# Reading the interface of a minibinder against a Tetrasphaera phosphatase-family protein

The surface this binder covers combines hydrophobic loops, exposed backbone and an acidic stretch of helix. It belongs to a histidine phosphatase family protein from Tetrasphaera, and the binder is a helical miniprotein of 74 residues.

Target sequence: MSLHCPATLYIARHGDAEYTHAHVMSDEGGWLTETGQVQVTECAHDLADRRIAAVYSSPMQRAVESGVLASSELSVRHRELAGLEEIRVGERAGQPWNDPVTREVYDAWFRGDLDARIPGGESGAEVVARFREALATIADQHRGEQVLIFTHGGIMSLVVPRLAINVRDDLAYLQFVPNAVPARVEAGDEDWRVISWPGSASKDVV

Starting binder: MSDDDDRNEREAEIARLYAEFFAQVMKPLRERGLMSDKDEEFYIVAERLLNSSDEEDQERYAEEFLELFAAQMI

Predicted structure:
């Protein structure tokens, strides 16, 4: 009686986006480029025969735009869900992307020191907890179903491997996550499994 | 042998590994015309690094690649 069909989560980074200040870190905004719109449309088309039940997104604009576009292509409902937002950079906002303070914290998280904190921002433990809770909420509502989720490259790289029993926690350390190419995750009642990760040889790697 | 030379060599090797992963990930997308201009720029730098054999070029391209890689994590 504890055995239910798992939810299948297609977890993707939003489409290519443009930002007001592209060369610095920011906790704000972004919007899809024309290329980002095409990427998301093609992602939806690649999933057209998967019987996607719903599309969820981070509430950040670039992810919302991805969710709205994909849900329109798939003719399903889109919902924003808090907790799916990118890792917040806090007081480091305005620094270049090569900011050594932020990099040191990110590296510490992948080494397993989740108590390390971006100044004025989040600890790794806080990021893991909120993303886990959001994904678990979706999985609970979609047992036996398949859903598409638009989120962000940083948070999905940090957290998704840690939720799964079949891959190492640092699977995505310093790996590139392409826009709008989903990871496939099976979220069972007790165990989660990464079935494929963007760019991996799916079944052989995971 | 200097510690700086050893450190630079390790960074270049790491950068090559990530350039290989990036190129593998992006090749199917490039063939479908789904790469952004930003990703295309990054792909070009990755290819220069992967095709370089001169140590000074490898170090220079590795540094360039790693800076662009950090920007792609958003």
């Amino acid at each position: 009686m504890s055995l239910h069909c798992p939810a299948t989560l297609y977890i993707a980074r939003h489409g290519d986006a443009e930002y007001t200040h592209a060369h610095v870190m920011s906790d704000e905004g972004g919007w899809l480029t024309e290329t980002g719109q095409v990427q998301v449309t093609e992602c939806a088309h690649d999933l057209a025969d998967r019987r996607i039940a719903a599309v969820y997104s981070s509430p950040m604009q670039r992810a919302v735009e991805s969710g709205v576009l994909a849900s329109s292509e798939l003719s399903v409902r889109h919902r924003e869900l808090a907790g799916l937002e990118e890792i917040r950079v806090g007081e480091r906002a305005g620094q270049p992307w090569n900011d050594p303070v932020t990099r040191e914290v990110y590296d510490a998280w992948f080494r397993g020191d989740l108590d390390a904190r971006i100044p004025g921002g989040e600890s790794g433990a806080e990021v893991v907890a909120r993303f886990r809770e959001a994904l678990a909420t979706i999985a609970d509502q979609h047992r036996g179903e398949q859903v598409l989720i638009f989120t962000h490259g940083g948070i999905m790289s940090l957290v998704v491997p840690r939720l799964a029993i079949n891959v190492r926690d640092d699977l995505a350390y310093l790996q590139f996550v392409p826009n709008a190419v989903p990871a496939r995750v099976e979220a069972g009642d007790e165990d989660w499994r990464v079935i494929s990760w963007p760019g991996s040889a799916s079944k052989d790697v995971v | 042998m200097s510690d700086d030379d050893d450190r630079n060599e390790r960074e270049a090797e790491i950068a090559r590994l990530y350039a290989e992963f990036f190129a593998q990930v992006m090749k199917p997308l490039r063939e479908r015309g789904l790469m952004s201009d930003k990703d295309e720029e990054f792909y070009i730098v990755a290819e220069r690094l992967l095709n370089s054999s001169d140590e000074e070029d490898q170090e220079r391209y590795a540094e360039e690649f790693l800076e662009l890689f950090a920007a792609q994590m958003i």

Every structure here is computed, and every binding outcome is inferred from those models rather than measured. Each variant changes binder residues in the working design, meaning the best one so far.

## 1. F69W+I74Q

Q: Binder F69 rests on target L174, Q175 and F176, while I74 touches target W97 and hydrogen-bonds through its backbone to target H14. Assume F69W+I74Q is introduced. Is binding predicted to drop?

A: No, it is predicted to stay level, so the starting design stays. W69 keeps only target Q175, while Q74 hydrogen-bonds to target R13 and Y19. Gains may offset losses.

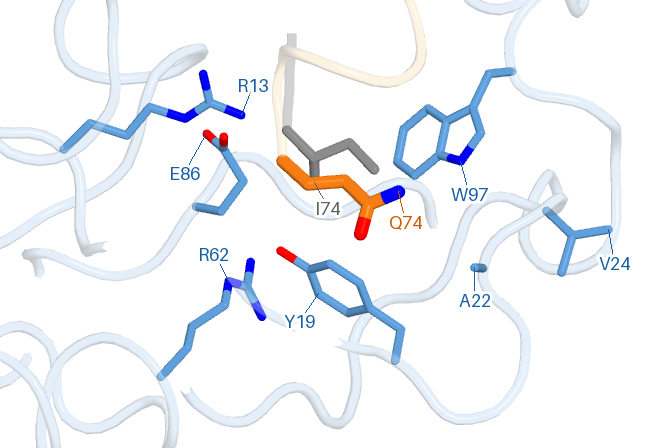
I74Q near target R13, Y19 and W97, with the old side chain gray, the new one orange and target residues blue. Dashes in these pictures mark polar contacts in a single prediction; the discussion ignores those that don't recur across predictions.

## 2. S36K+F69K

Q: Binder loop residue S36 lies against target D16, and F69 against target L174 to F176. With S36K+F69K, does the binder hold on any differently?

A: Yes, it is predicted to lose much of its hold. K69 trades its packing for a hydrogen bond to target Y173's backbone. K36 forms a salt bridge with target D16, while binder K38 loses target D16 and A17, suggesting that the lysines compete.

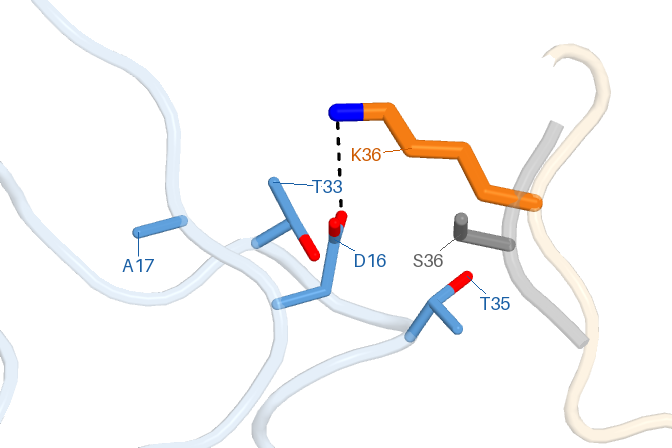
S36K beside target D16 and A17.

## 3. L66Y

Q: Binder L66, in helix 3, has no steady target contact. Evaluate L66Y: better binder, worse or equivalent?

A: Equivalent, by prediction, and not kept. Y66 reaches target R103, but binder Q72 leaves target F176, perhaps cancelling the gain.

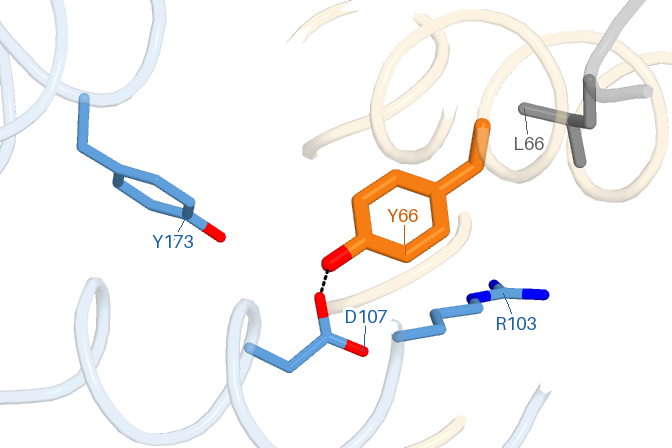
L66Y near target R103, D107 and Y173.

## 4. L34M+I74H

Q: Binder loop residue L34 touches target E42, and its backbone bonds to target Q39. I74 meets target H14 and W97. Will the target be bound less tightly after L34M+I74H?

A: Yes, less tightly in the model. M34 keeps both partners, while H74 gains target Y19 but loses the bond to target H14. Either change could be responsible.

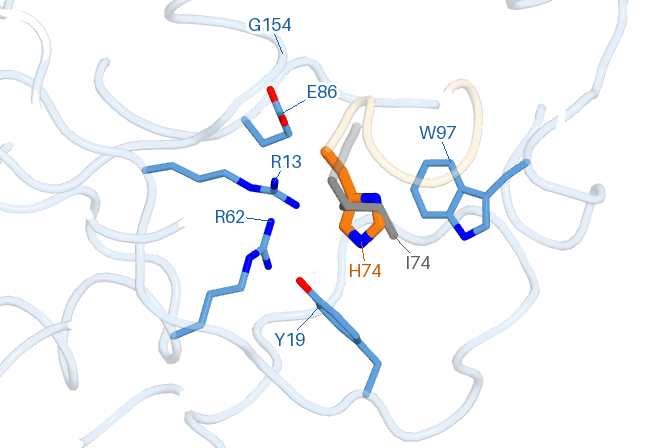
I74H near target Y19 and W97.

## 5. A71W+M73V

Q: Near the binder's tail, A71 touches target W97 and M73 touches target Y106. Is binding predicted to drop with A71W+M73V?

A: No, it is predicted to stay level, and neither change is kept. V73 retains target Y106 and W71 adds target H23, but binder I74 loses target W97, possibly crowded out.

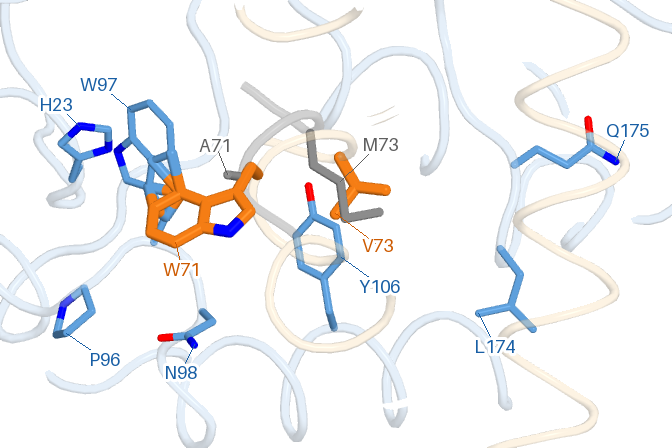
A71W+M73V near target H23, W97 and Y106.

## 6. F69H+I74L

Q: F69H+I74L replaces the ring covering target L174 to F176 and the terminal residue contacting target H14 and W97. Does the hold change?

A: Not really; the predicted hold is as before. H69 has no lasting contact, L74 moves to target E86, and binder A70 meets target N98. The packing of F69 may be dispensable.

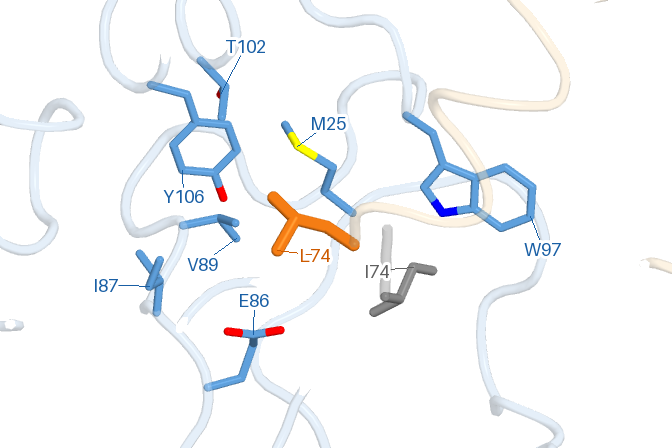
I74L near target E86 and W97.

## 7. F22Y

Q: Binder F22, in helix 1, sits against target F176. Is F22Y better, worse or equivalent?

A: Predicted to be equivalent. Y22 makes the same contact, so the ring probably does the work and the hydroxyl adds little.

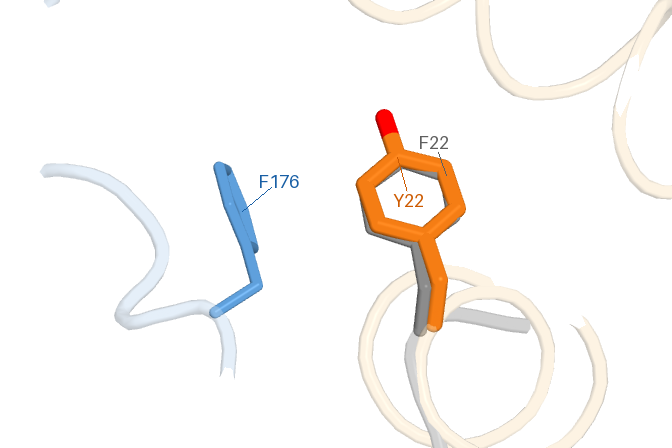
F22Y beside target F176.

## 8. A71I

Q: Binder A71, in helix 3, touches target W97. Will binding be looser after A71I?

A: No, it is expected to be equally tight. The larger side chain finds no partner beyond target W97, which may be why.

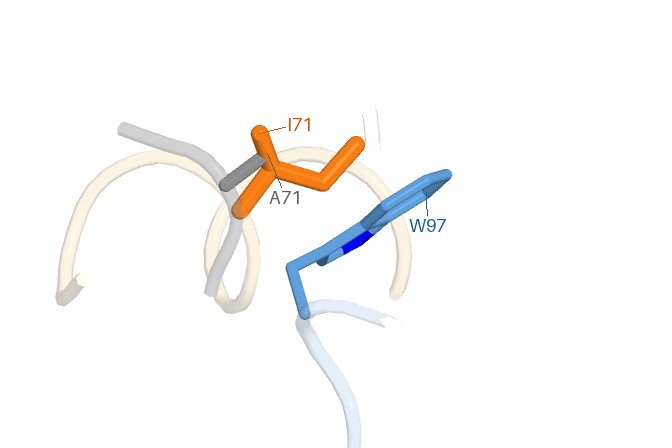
A71I beside target W97.

## 9. Q24Y+S36K

Q: Binder Q24, in helix 1, hydrogen-bonds to target G199's backbone, and S36 touches target D16. Assume Q24Y+S36K is introduced. Is binding predicted to drop?

A: Yes, it is predicted to drop sharply. The binder cannot be placed reliably, so contacts offer no explanation. Two large losses now share S36K, making it a suspect, though neither isolates it.

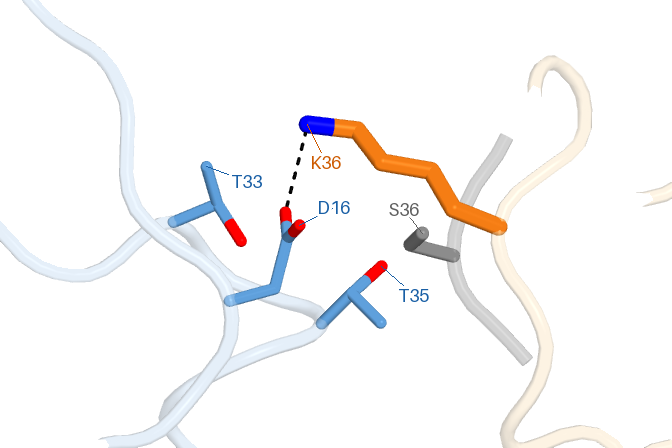
S36K near target D16, T33 and T35.

## 10. K27A+A71Q

Q: Binder K27, in helix 1, has no steady partner, and A71 touches target W97. Does K27A+A71Q hold on any differently?

A: Not in the prediction. A27 stays off the interface and Q71 still meets target W97, so little seems to move.

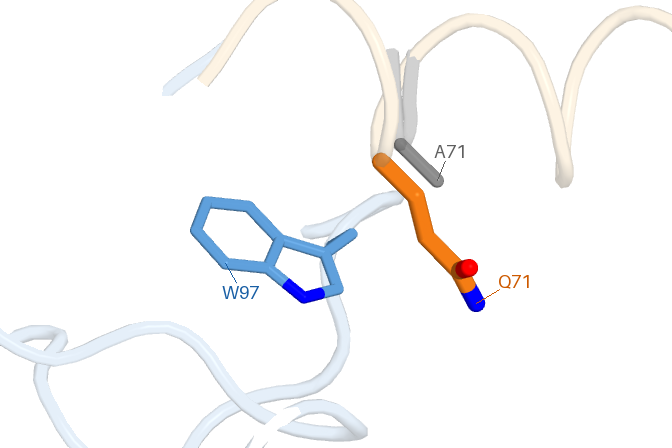
A71Q beside target W97.

## 11. Y18G+R32H

Q: In binder helix 1, Y18 leans on target L174 and R32 forms salt bridges with target E42 and D46. Evaluate Y18G+R32H: better, worse or equivalent?

A: Equivalent as modelled, so the starting design still stands. G18 only grazes target L174, and H32 loses the bridges. New contacts may compensate: binder E11, I14 and F21 reach target R103, L174 and G199, respectively.

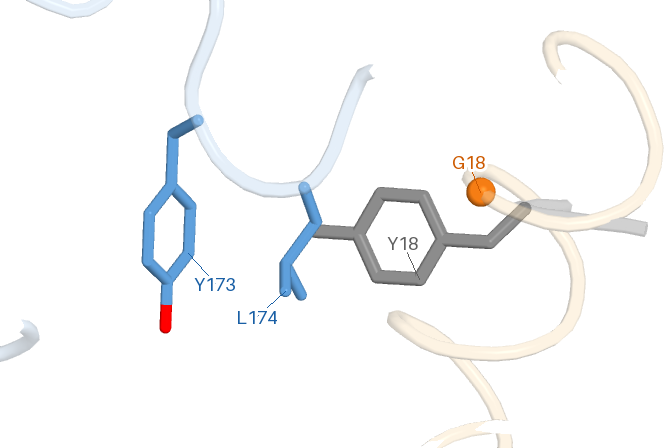
Y18G near target Y173 and L174.

## 12. F21N

Q: Binder F21, in helix 1, has no steady contact in the working design. Will the target be bound less tightly after F21N?

A: No, tighter binding is predicted, and this becomes the working design. N21 nestles against target Q175 and hydrogen-bonds to target F176's backbone. A small amide probably suits exposed backbone, offering a bond that phenylalanine's ring cannot.

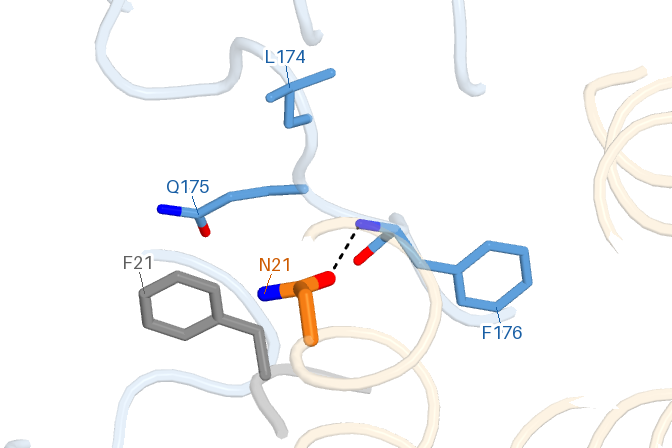
F21N beside target L174, Q175 and F176.

## 13. R7I+F69L

Q: Binder R7, in helix 1, lacks a steady partner, and F69 now touches only target F176. Is binding predicted to drop with R7I+F69L?

A: No, it is predicted to stay level, and the pair is left behind. I7 remains uninvolved, L69 keeps target F176, and binder I14 gains target L174. Leucine apparently suffices at position 69.

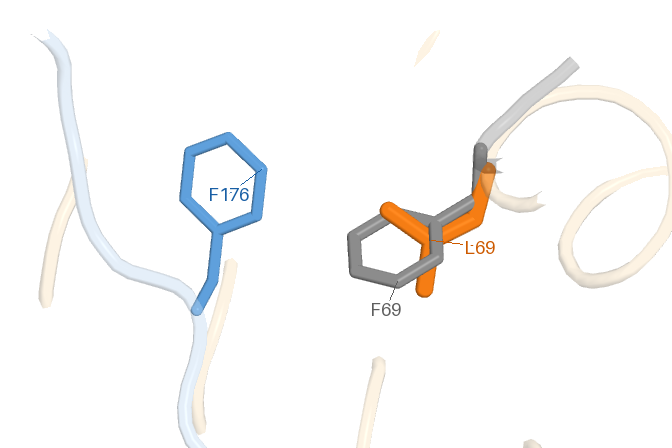
F69L beside target F176.

## 14. L34S+Q72W

Q: Binder L34 lies against target Q39 and E42, and Q72, in helix 3, bonds through its backbone to target R13. Does swapping in L34S+Q72W alter the hold?

A: Yes, the predicted hold weakens. S34 exchanges its packing for a hydrogen bond to target E42, W72 adds target F176, and binder E67 bonds to target N98. Both variants replacing L34 fare worse, hinting that leucine's shape matters, but each carries a second change.

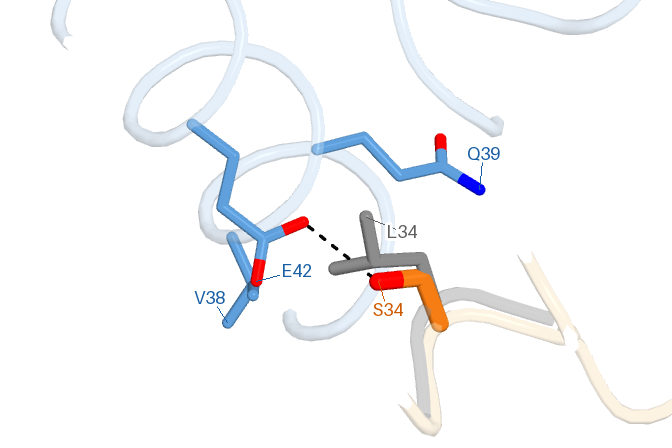
L34S near target V38, Q39 and E42.

## 15. F42R+I74R

Q: Binder F42, in helix 2, has no steady contact, and I74 touches target W97. Is F42R+I74R better, worse or equivalent?

A: A better binder by prediction, and both changes carry forward. R74 lies along target Y19 and W97 and hydrogen-bonds to target S26, V24's backbone and, through its own backbone, R13. R42 finds no steady partner, so the long, polar-tipped R74 is the likelier contributor, though it is not tested alone.

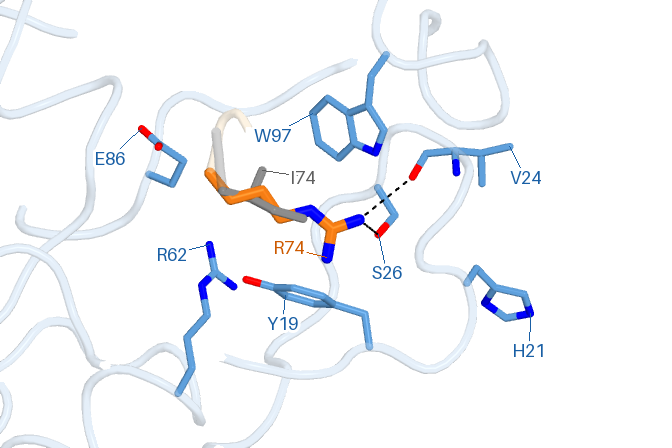
I74R among target Y19, V24, S26 and W97.

## 16. A71Q

Q: Binder A71 now only brushes target A22 and W97. Will A71Q loosen binding?

A: No, computed binding is equally tight, and alanine stays. Q71 settles on target W97, but extra bulk here again seems to buy nothing.

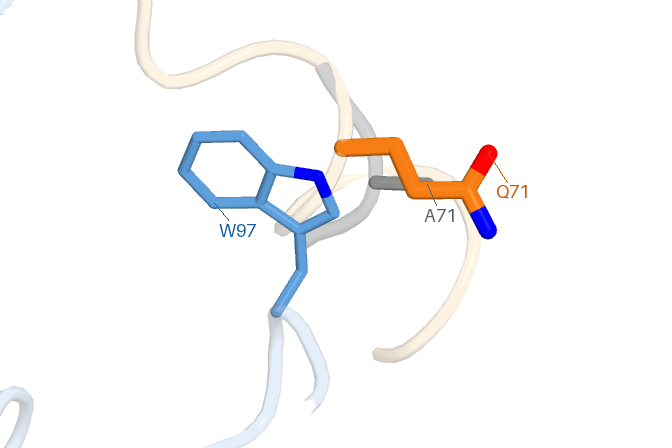
A71Q next to target W97.

## 17. Y18V+V25T

Q: In binder helix 1, Y18 touches target L174, and V25 touches target F176 and G199. Assume Y18V+V25T is introduced. Is binding predicted to drop?

A: No, it is predicted to stay level, and neither is kept. V18 retains target L174, and T25 sits on target P178 and G199. Binder T25 and N21 bond to target S200, and binder M73 regains target Y106. The contacts do not explain the lack of benefit.

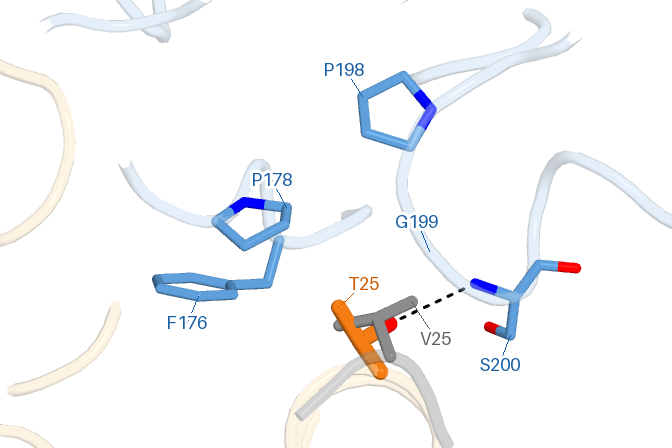
V25T near target P178, G199 and S200.

## 18. Y18R+M73Y

Q: Binder Y18 rests on target L174, while M73 just skims target W97. With Y18R+M73Y, does the binder hold on any differently?

A: Yes, it is predicted to hold on better, and both changes are kept. R18 retains target L174 and bonds to target Y173's backbone, while Y73 fits against target Y106 and G154. Binder I14 meets target Y173, and S36 bonds to target D16. Together these seem to outweigh lost hydrogen bonds from binder N21 and R74 to target Q175 and R13, and binder R42 nearing the likewise positive target R13.

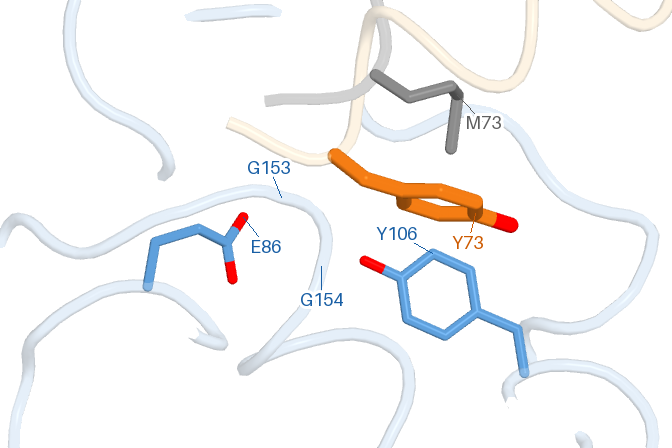
M73Y near target Y106, G153 and G154.

## What this target wants

The best design carries Y18R+F21N+F42R+M73Y+I74R and is predicted to bind far better than the start.

Final binder: MSDDDDRNEREAEIARLRAENFAQVMKPLRERGLMSDKDEERYIVAERLLNSSDEEDQERYAEEFLELFAAQYR

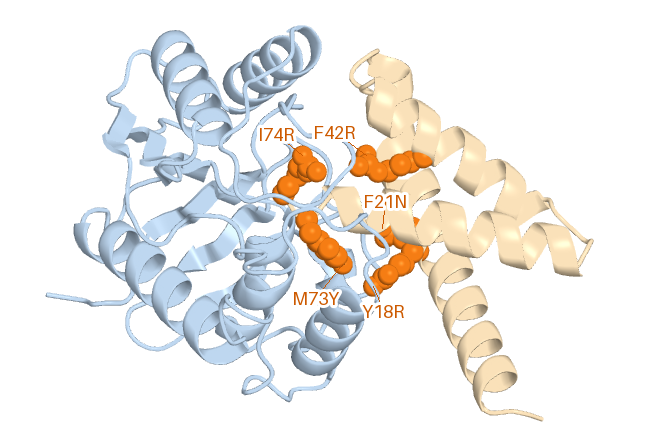
The final complex, with the target pale blue, the binder pale orange and changed side chains as orange spheres.

The predictions favor hydrophobic packing bordered by hydrogen bonds to the target's backbone. Binder F22, V25, M26 and L29 cover the patch around target F176 and P178. Beside them, asparagine at binder position 21 is the only gain traced to a single change. Arginines at binder positions 18 and 74, which both pack and hydrogen-bond, and tyrosine at 73 are favored as members of pairs.

The models also favor keeping binder L34 against target E42 and a small residue at position 36, leaving binder K38 paired with target D16. They argue against lysine at 36 or replacing L34, although that evidence also comes from paired changes. Binder position 69 tolerates several side chains, with lysine in doubt, and enlarging position 71 brings no predicted gain.